The target is the PsbP protein from Winogradskyella.

Target sequence: MKSTLYIVVFCFCFSFAKSQNKNLKTYKFGAYKLNYPKAWKIQKNPFGFQLLPKEKELIKKRAAFVYIINSKIKKFIGKTDIVSYLKQYAETPDHHIKSKSFRITEIKDNAKYQYKITSEIVFVLSDEISTRVEYFNFSGEFVSSIMYQARKDIFEKYKNDAMLIINSIQQR

Starting binder sequence: SKDFLGLKYPELAPVVWDAVKGIARRAVETDDPEEKQKLIDEIMDIAVKILMKNGLTEEEAEEVAEYVTEKMLEWKGFDDE

Co-folded model of the target and the binder:
Amino acid sequence: MKSTLYIVVFCFCFSFAKSQNKNLKTYKFGAYKLNYPKAWKIQKNPFGFQLLPKEKELIKKRAAFVYIINSKIKKFIGKTDIVSYLKQYAETPDHHIKSKSFRITEIKDNAKYQYKITSEIVFVLSDEISTRVEYFNFSGEFVSSIMYQARKDIFEKYKNDAMLIINSIQQR
Amino acid sequence: SKDFLGLKYPELAPVVWDAVKGIARRAVETDDPEEKQKLIDEIMDIAVKILMKNGLTEEEAEEVAEYVTEKMLEWKGFDDE
């Protein structure tokens, strides 16, 4: 009985050590860094950068991405206003969107992100549904967010990679 | 709210950027004020057309295009390796 326990613990530790970090890259931006799978690429622009799976047709259509926007920081005053702030943000009309539904969720077990907004969106020029998840960090008087968006039919396929990226963001 | 202007169209800004980034590089690099303004006008025209095609009103498209153009001209990424 005791020897069986040692064998299980040893095998678990060995397997755990073998699985870490073989296919990850690090990207530094401002005071922060993140990790992302080698199967993804970065595209920079003046507004921030996107990370996209290295799939030619997905890149061409921007069908799945994580997006970090440089200036997505607003001075936030008073914690009692958080849900009102997020509701106002999510309800802002957009003429390029044909239909949108959203849900605001408090995240109670995450040290970095306290709220998320999950949206189902149909854009004016498309008949396809996109799923968007925005993770919000509230720190002092400021709020920032990170977005994962994908066409609904592939959202789950890339979700674990996207969450790996989003959860890896830290100060350097 | 005005606080969200730069974040209002996150999925369209990269599309506009892809269309105008070559012109934007030339606009940042030129010292001739007339050529610079001509290049800026060309960026605005292209950006407004793309944004209106995607459902924005002309007024909204002009507002977003001005913001996008401002960010392109301020961007230091043209100097990065």
């Amino acid at each position: 009985m005791k020897s069986t326990l040692y064998i299980v613990v040893f095998c678990f530790c060995f397997s755990f050590a073998k699985s870490q970090n073989k296919n990850l890259k690090t990207y530094k931006f401002g005071a922060y860094k993140l990790n992302y799978p080698k199967a993804w690429k970065i595209q920079k622009n003046p507004f921030g950068f996107q990370l996209l799976p290295k799939e030619k047709e997905l890149i061409k259509k921007r069908a799945a991405f994580v997006y970090i926007i440089n200036s997505k920081i607003k001075k936030f005053i008073g914690k009692t206003d958080i849900v009102s702030y997020l509701k106002q943000y999510a309800e802002t009309p957009d003429h390029h969107i044909k239909s949108k539904s959203f849900r605001i969720t408090e995240i109670k077990d995450n040290a970095k992100y306290q709220y998320k907004i999950t949206s189902e969106i149909v854009f004016v020029l498309s008949d396809e549904i996109s799923t968007r998840v925005e993770y919000f960090n509230f720190s002092g008087e400021f709020v920032s967010s990170i977005m994962y968006q994908a066409r609904k039919d592939i959202f789950e396929k890339y979700k674990n990679d996207a969450m790996l990226i989003i959860n890896s963001i830290q100060q350097r | 709210s005005k606080d969200f202007l730069g974040l209002k169209y996150p999925e369209l800004a990269p599309v506009v950027w892809d269309a105008v980034k070559g012109i934007a590089r030339r606009a940042v690099e030129t010292d001739d004020p007339e050529e610079k303004q001509k290049l800026i006008d060309e960026i605005m025209d292209i950006a407004v057309k793309i944004l209106m095609k995607n459902g924005l009103t002309e007024e909204e498209a002009e507002e977003v295009a001005e913001y996008v153009t401002e960010k392109m001209l301020e961007w230091k990424g043209f100097d990065d390796e």

Every structure and outcome below comes from a computational model, so each is a plausible prediction that no experiment has checked.

## Mutant 1

What does Leu7Phe do to the starting binder? Leu7 sits in a loop and rests against the target's Ile69.

Prediction: Binding is essentially unchanged. The phenylalanine gives up Ile69 and only grazes the target's Ser71, Tyr89 and Ser145, so the larger ring seems to add little. The starting design remains the current lead.

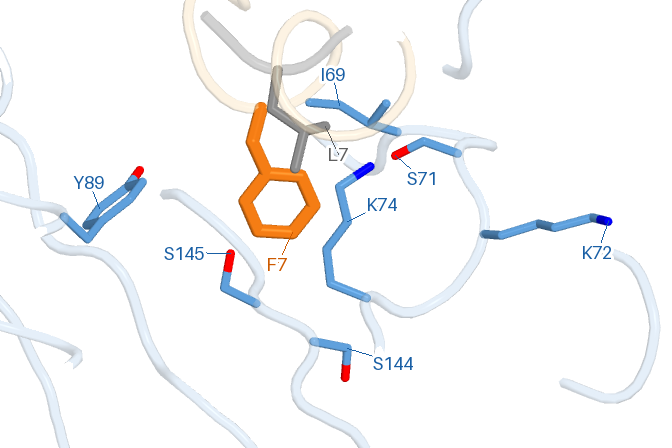
Leu7Phe near Ile69, Ser71 and Tyr89, with the old side chain gray, the new one orange and target residues blue. Dashes in these pictures mark polar contacts in a single prediction; the text counts only contacts that most of the models share.

## Mutant 2

How do Asp3Ser and Pro14Lys fare together? The binder's Asp3, in a loop, brushes the target's Lys74, while Pro14, in helix 1, lies against the target's Arg62 and Tyr67.

Prediction: The mutant scores far below the current lead, and the model cannot place it reliably. A lysine beside Arg62 may be repelled, though either mutation could be responsible.

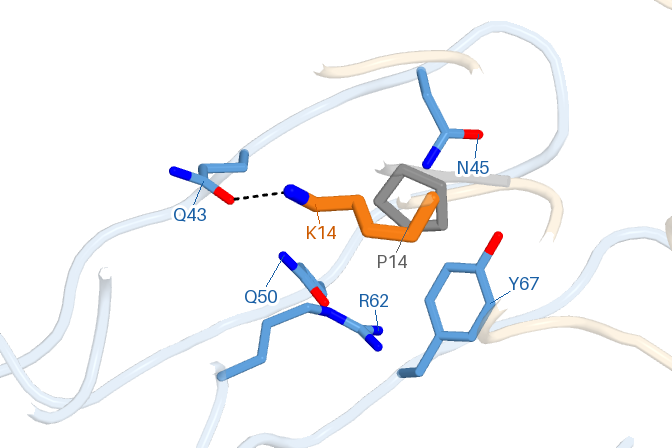
Pro14Lys with the target's Gln50, Arg62 and Tyr67.

## Mutant 3

What happens with Lys8Ala and Glu11Ala? The binder's Lys8 skims the target loop from Thr92 to His96. Glu11, in helix 1, forms a salt bridge with the target's Arg132, hydrogen bonds to His96 and leans on Phe123.

Prediction: Binding is reduced, and no dependable pose emerges. Alanine cannot make Glu11's polar contacts, the likelier cost, although Lys8 changes too.

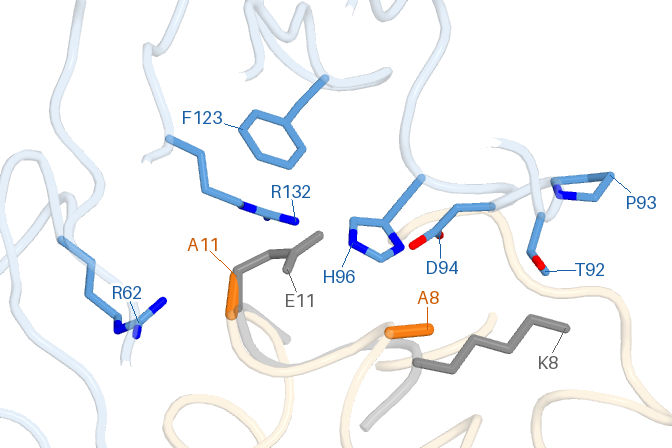
Glu11Ala and Lys8Ala with the target's Asp94, His96, Phe123 and Arg132.

## Mutant 4

What about Leu7Lys? This puts a charge on the binder loop where leucine meets the target's Ile69.

Prediction: The mutant ranks about level with the current lead and is not kept. The lysine's carbon chain lies along the target's Ile69 and Ile73, and it hydrogen bonds to Ser145. With phenylalanine also neutral, position 7 looks tolerant.

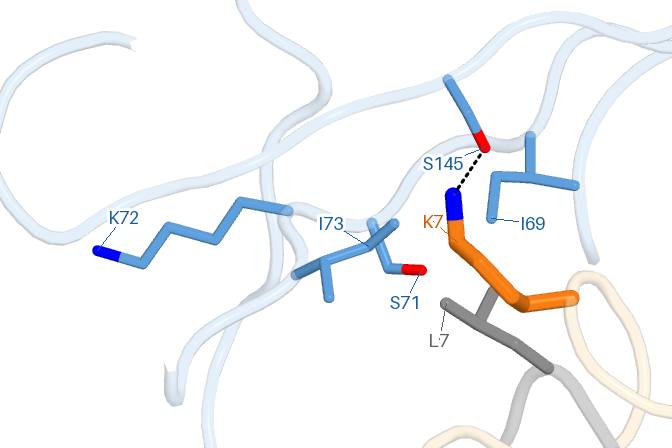
Lys7 of the Leu7Lys mutant with the target's Ile69, Ile73 and Ser145.

## Mutant 5

Does Val68Ile make a difference? Val68, in the binder's helix 3, touches the target's Phe47.

Prediction: The mutation improves binding, and this mutant becomes the current lead. Isoleucine keeps the Phe47 contact, and its extra carbon may fit the ring more snugly. Elsewhere, the binder's Tyr9, Pro10 and Pro14 pick up the target's Asp94, Ile69 and Gln50, respectively, while the binder's Leu56 loses its hold on His96.

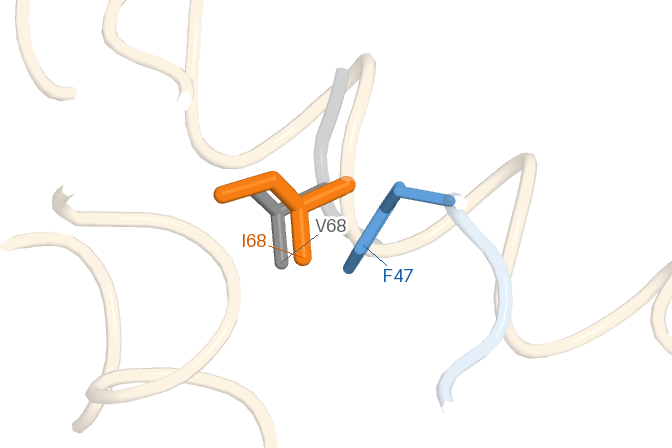
Val68Ile beside the target's Phe47.

## Mutant 6

What comes of Asp3Val with Pro14Asp? The binder's Asp3 now has no steady partner, and Pro14 nestles against the target's Gln50, Arg62 and Tyr67.

Prediction: The effect is strongly negative. Asp14 gains a salt bridge to Arg62 and a hydrogen bond to Gln50, but leaves Tyr67, and the binder shifts. Val3 finds no steady partner either. Since both charges at position 14 accompany large losses, the site may prefer nonpolar packing, though both mutants also alter Asp3.

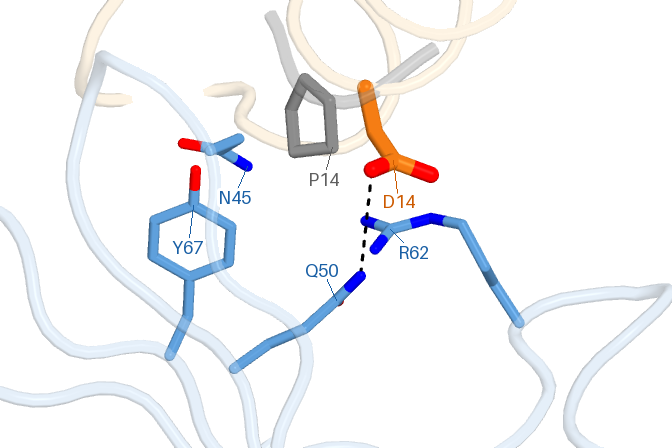
Pro14Asp with the target's Gln50, Arg62 and Tyr67.

## Mutant 7

How does Lys71Trp compare? Lys71, in the binder's helix 3, lies against the target's Phe47.

Prediction: Binding is about the same, so the current lead stays. Tryptophan keeps Phe47 and also reaches the target's Pro46 and Asn70. The contacts do not explain why this broader footprint earns nothing.

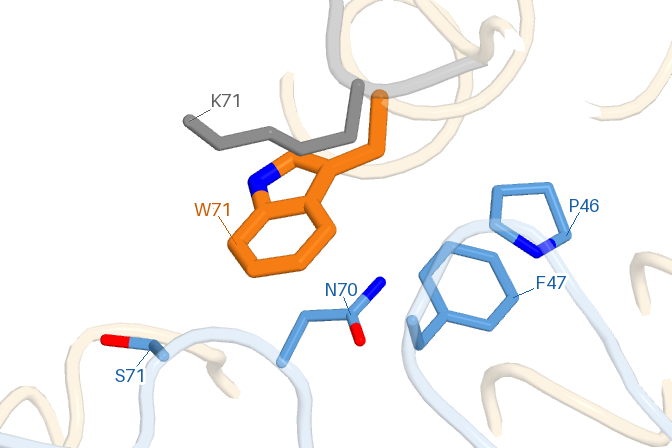
Lys71Trp with the target's Pro46, Phe47 and Asn70.

## Mutant 8

What does Glu11Leu do on its own? The binder's glutamate pairs with the target's Arg132, hydrogen bonds to His96 and touches Phe123.

Prediction: The mutant ranks worse. Leucine settles against the target's Arg62, Phe65 and Phe123, but the salt bridge and hydrogen bond disappear and the pose moves. Nonpolar contact apparently cannot replace what the carboxylate provides.

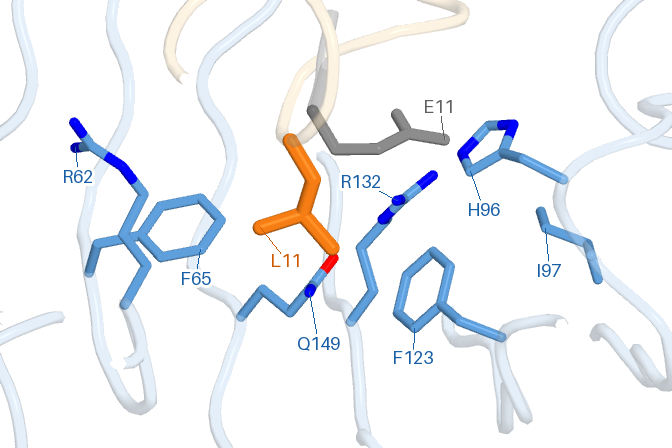
Glu11Leu with the target's Phe65, His96, Phe123 and Arg132.

## Mutant 9

What if Gly6Tyr is combined with Glu11Trp? The binder's Gly6, in a loop, only just reaches the target's Ser71, while Glu11 engages His96, Phe123 and Arg132.

Prediction: Binding is greatly reduced, with no trustworthy pose. The Arg132 salt bridge is no longer possible, and either bulky ring might crowd the interface.

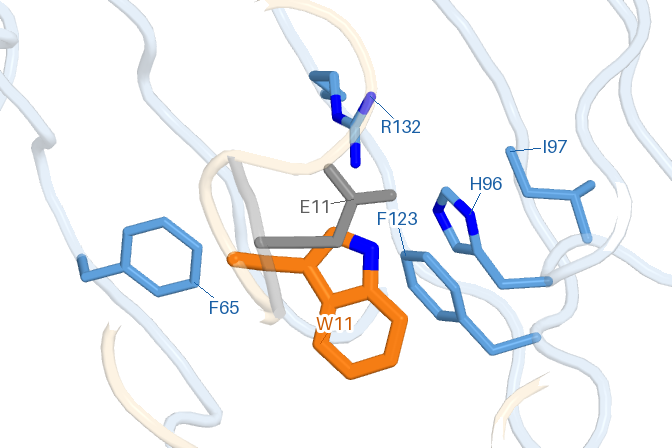
Glu11Trp with the target's His96, Phe123 and Arg132.

## Mutant 10

What is the effect of Phe4Leu plus Leu56Asn? The binder's Phe4, in a loop, sits against Tyr85, Leu86 and Tyr89 on a target helix. Leu56, in another loop, brushes the target's His95 and His96.

Prediction: The pair impairs binding. Leu4 makes only glancing contact with the target's Ile73 and Tyr85, and Asn56 with His95. Losing the aromatic ring is a plausible cause, though neither mutation is tested alone.

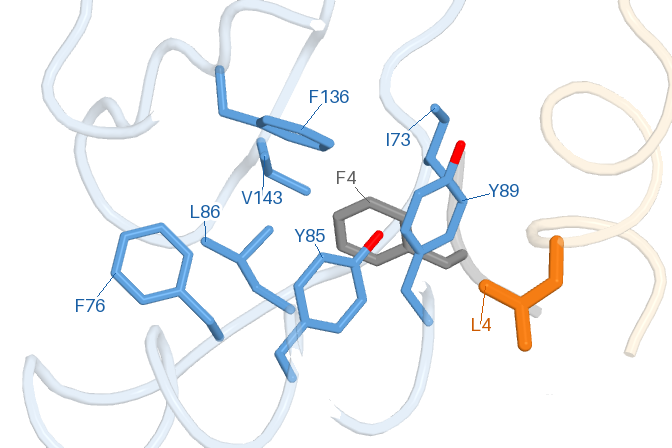
Phe4Leu with the target's Ile73, Tyr85, Leu86 and Tyr89.

## Mutant 11

Where do Pro14Leu and Thr57Pro leave the design? The binder's Pro14 meets the target's Gln50, Arg62 and Tyr67, and Thr57, in a loop, has a faint contact with His95.

Prediction: This mutant scores above the current lead and replaces it. Leu14 keeps proline's partners and adds the target's Asn45, while Pro57 sits more firmly on His95. Added nonpolar packing at either site may be the reason, and it evidently outweighs the binder's Glu11 losing contact with His96.

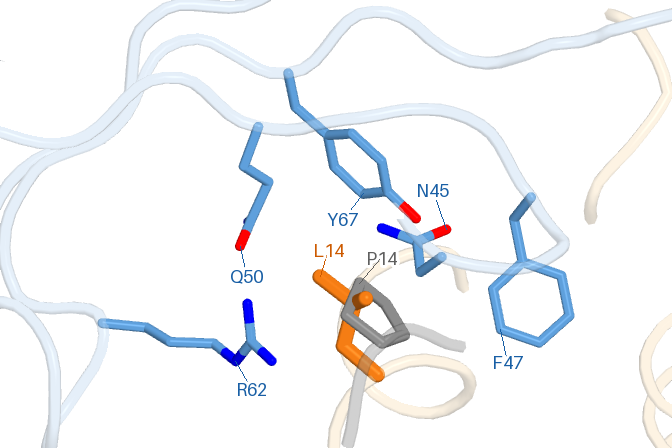
Pro14Leu with the target's Asn45, Gln50, Arg62 and Tyr67.

## Mutant 12

How does the binder respond to Tyr9Asn and Lys71Asp? Its loop residue Tyr9 lies on the target's Asp94 and His96, and its Lys71 on Phe47.

Prediction: The effect is negative. Asn9 hydrogen bonds to both of tyrosine's partners and Asp71 still touches Phe47, but the binder's Phe4 loses the target's Tyr85 and Phe136. The new hydrogen bonds may not repay the lost packing, though the blame cannot be divided between the mutations.

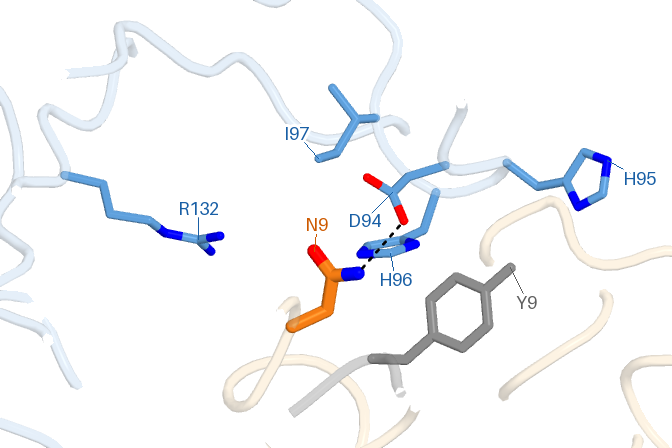
Tyr9Asn with the target's Asp94 and His96.

## Mutant 13

What follows from Glu11Ile with Leu56Arg? The binder's Glu11 holds the target's Arg132 and touches Phe123, while Leu56 grazes His95.

Prediction: Binding is reduced. Ile11 contacts the target's Phe65 and Met147 instead, Arg56 hydrogen bonds to the backbone of Pro93, and the binder changes position. The result echoes Glu11Leu and again suggests the salt bridge matters, although Arg56 may contribute.

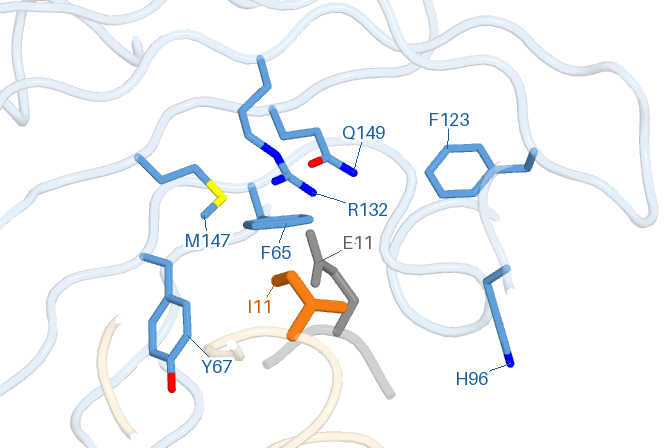
Glu11Ile with the target's Phe65, Phe123, Arg132 and Met147.

## Mutant 14

What do Gly55Lys and Trp75Tyr bring? Both are in binder loops. Gly55 hardly reaches the target's His95, while Trp75 covers Lys44, Asn45 and Pro46 and hydrogen bonds to the Asn45 backbone.

Prediction: The mutant ranks better and takes over as the current lead. Lys55 rests against the target's His95 and Val124. Tyr75 keeps Asn45 and Pro46 but drops Lys44 and the hydrogen bond, and the binder's Leu14 gains Phe47. Adding a side chain at position 55 may supply the benefit, but the two mutations are not separated.

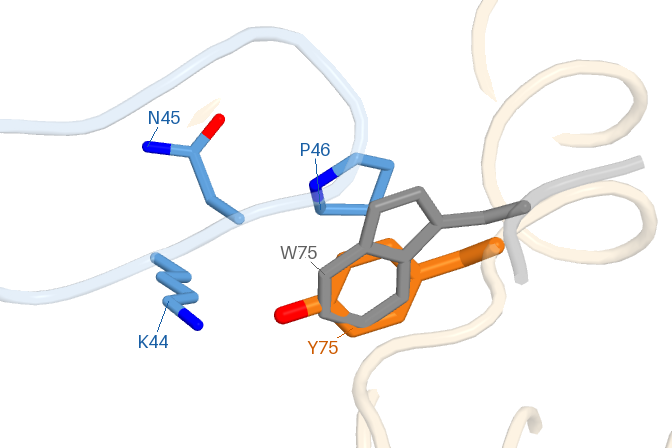
Trp75Tyr with the target's Lys44, Asn45 and Pro46.

## Mutant 15

Does Asp18Glu matter? Asp18, in the binder's helix 1, forms a salt bridge with the target's Arg62.

Prediction: The mutant scores below the current lead. The salt bridge survives, but the binder's Phe4, Leu5 and Leu7 lose the target's Tyr89, Ser144 and Phe47, respectively. Perhaps the longer side chain nudges the binder out of place.

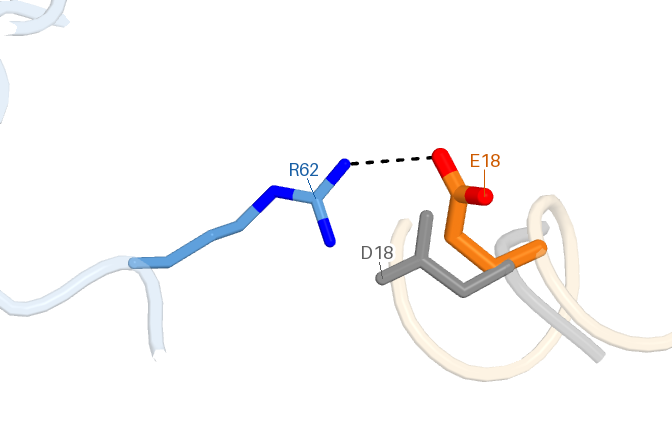
Asp18Glu beside the target's Arg62.

## Mutant 16

What does reversing a charge with Glu11Arg do? In the current lead, Glu11 pairs with the target's Arg132, hydrogen bonds to Gln149 and touches Phe123.

Prediction: The mutation severely impairs binding. Arg11 keeps Phe123 and finds a salt bridge with the target's Glu128, but loses Arg132 and Gln149. A positive charge near Arg132 is probably unwelcome, consistent with the other replacements here, which all remove the acid.

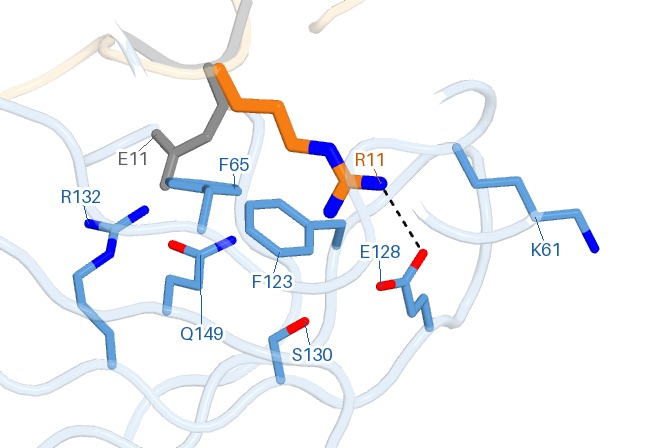
Glu11Arg with the target's Phe123, Glu128, Arg132 and Gln149.

## Mutant 17

How do Met72Lys and Tyr75His play out? Met72, in the binder's helix 3, touches the target's Pro46, and Tyr75 lies over Asn45 and Pro46.

Prediction: The mutant ranks far worse, and its placement is uncertain. Both replacements are more polar and may suit the nonpolar Pro46 ring poorly, but their separate effects are unknown.

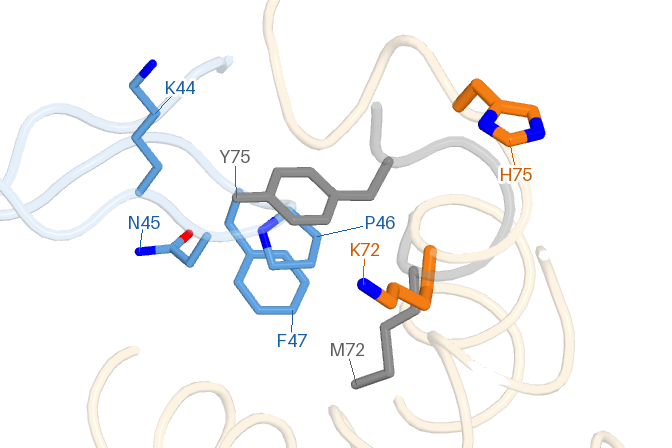
Tyr75His and Met72Lys, overlaid on the current lead's pose, with the target's Asn45, Pro46 and Phe47.

## Mutant 18

What results from Leu56Asn with Glu60Thr? The binder's Leu56 now sits against the target's His95, and Glu60, in helix 3, hydrogen bonds to the same histidine.

Prediction: Binding falls sharply, and the model settles on no convincing pose. Threonine may be too short for the hydrogen bond, and asparagine offers less nonpolar surface, so either could loosen the grip on His95.

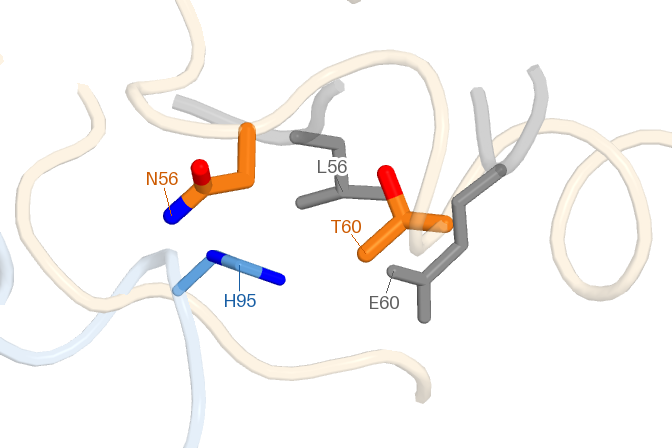
Glu60Thr and Leu56Asn, overlaid on the current lead's pose, with the target's His95.

## What this target wants

The best design is mutant 14, which carries Pro14Leu, Gly55Lys, Thr57Pro, Val68Ile and Trp75Tyr. It ranks far above the start in predicted binding, and the model is confident in its interface.

Final binder sequence: SKDFLGLKYPELALVVWDAVKGIARRAVETDDPEEKQKLIDEIMDIAVKILMKNKLPEEEAEEVAEYITEKMLEYKGFDDE

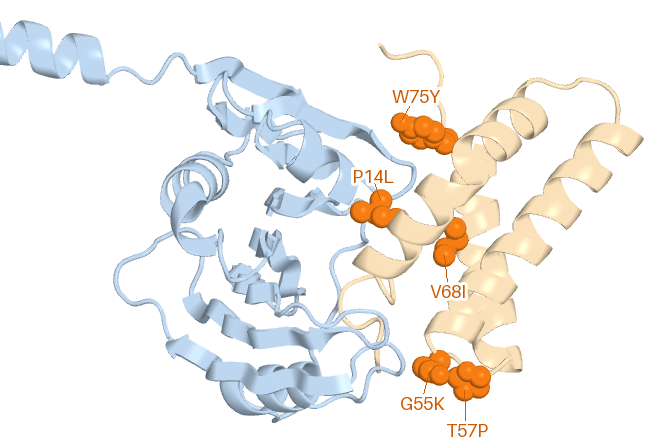
The final complex, with the target pale blue, the binder pale orange and side chains that differ from the start as orange spheres.

The predictions favor two acids on the binder's helix 1: glutamate at 11, facing the target's Arg132 and Gln149, and aspartate rather than glutamate at 18, facing Arg62.

Around them, they favor close packing. Isoleucine at binder position 68 suits the target's Phe47, the only gain traced to a single mutation. Paired mutations suggest leucine at 14 against the target's Tyr67 and its neighbors, aromatic rings at 4 and 9 for Tyr85, Tyr89 and His96, and methionine at 72 with tyrosine at 75 over Pro46. They also favor surrounding the target's His95 with the binder's Lys55, Leu56, Pro57 and Glu60.

Binder position 7 accepts phenylalanine or lysine, and 71 accepts tryptophan, with no predicted gain. The predictions argue against removing or reversing the charge at 11 and, less certainly, against a charge at 14 or trading established packing for small polar side chains, even when these make new hydrogen bonds.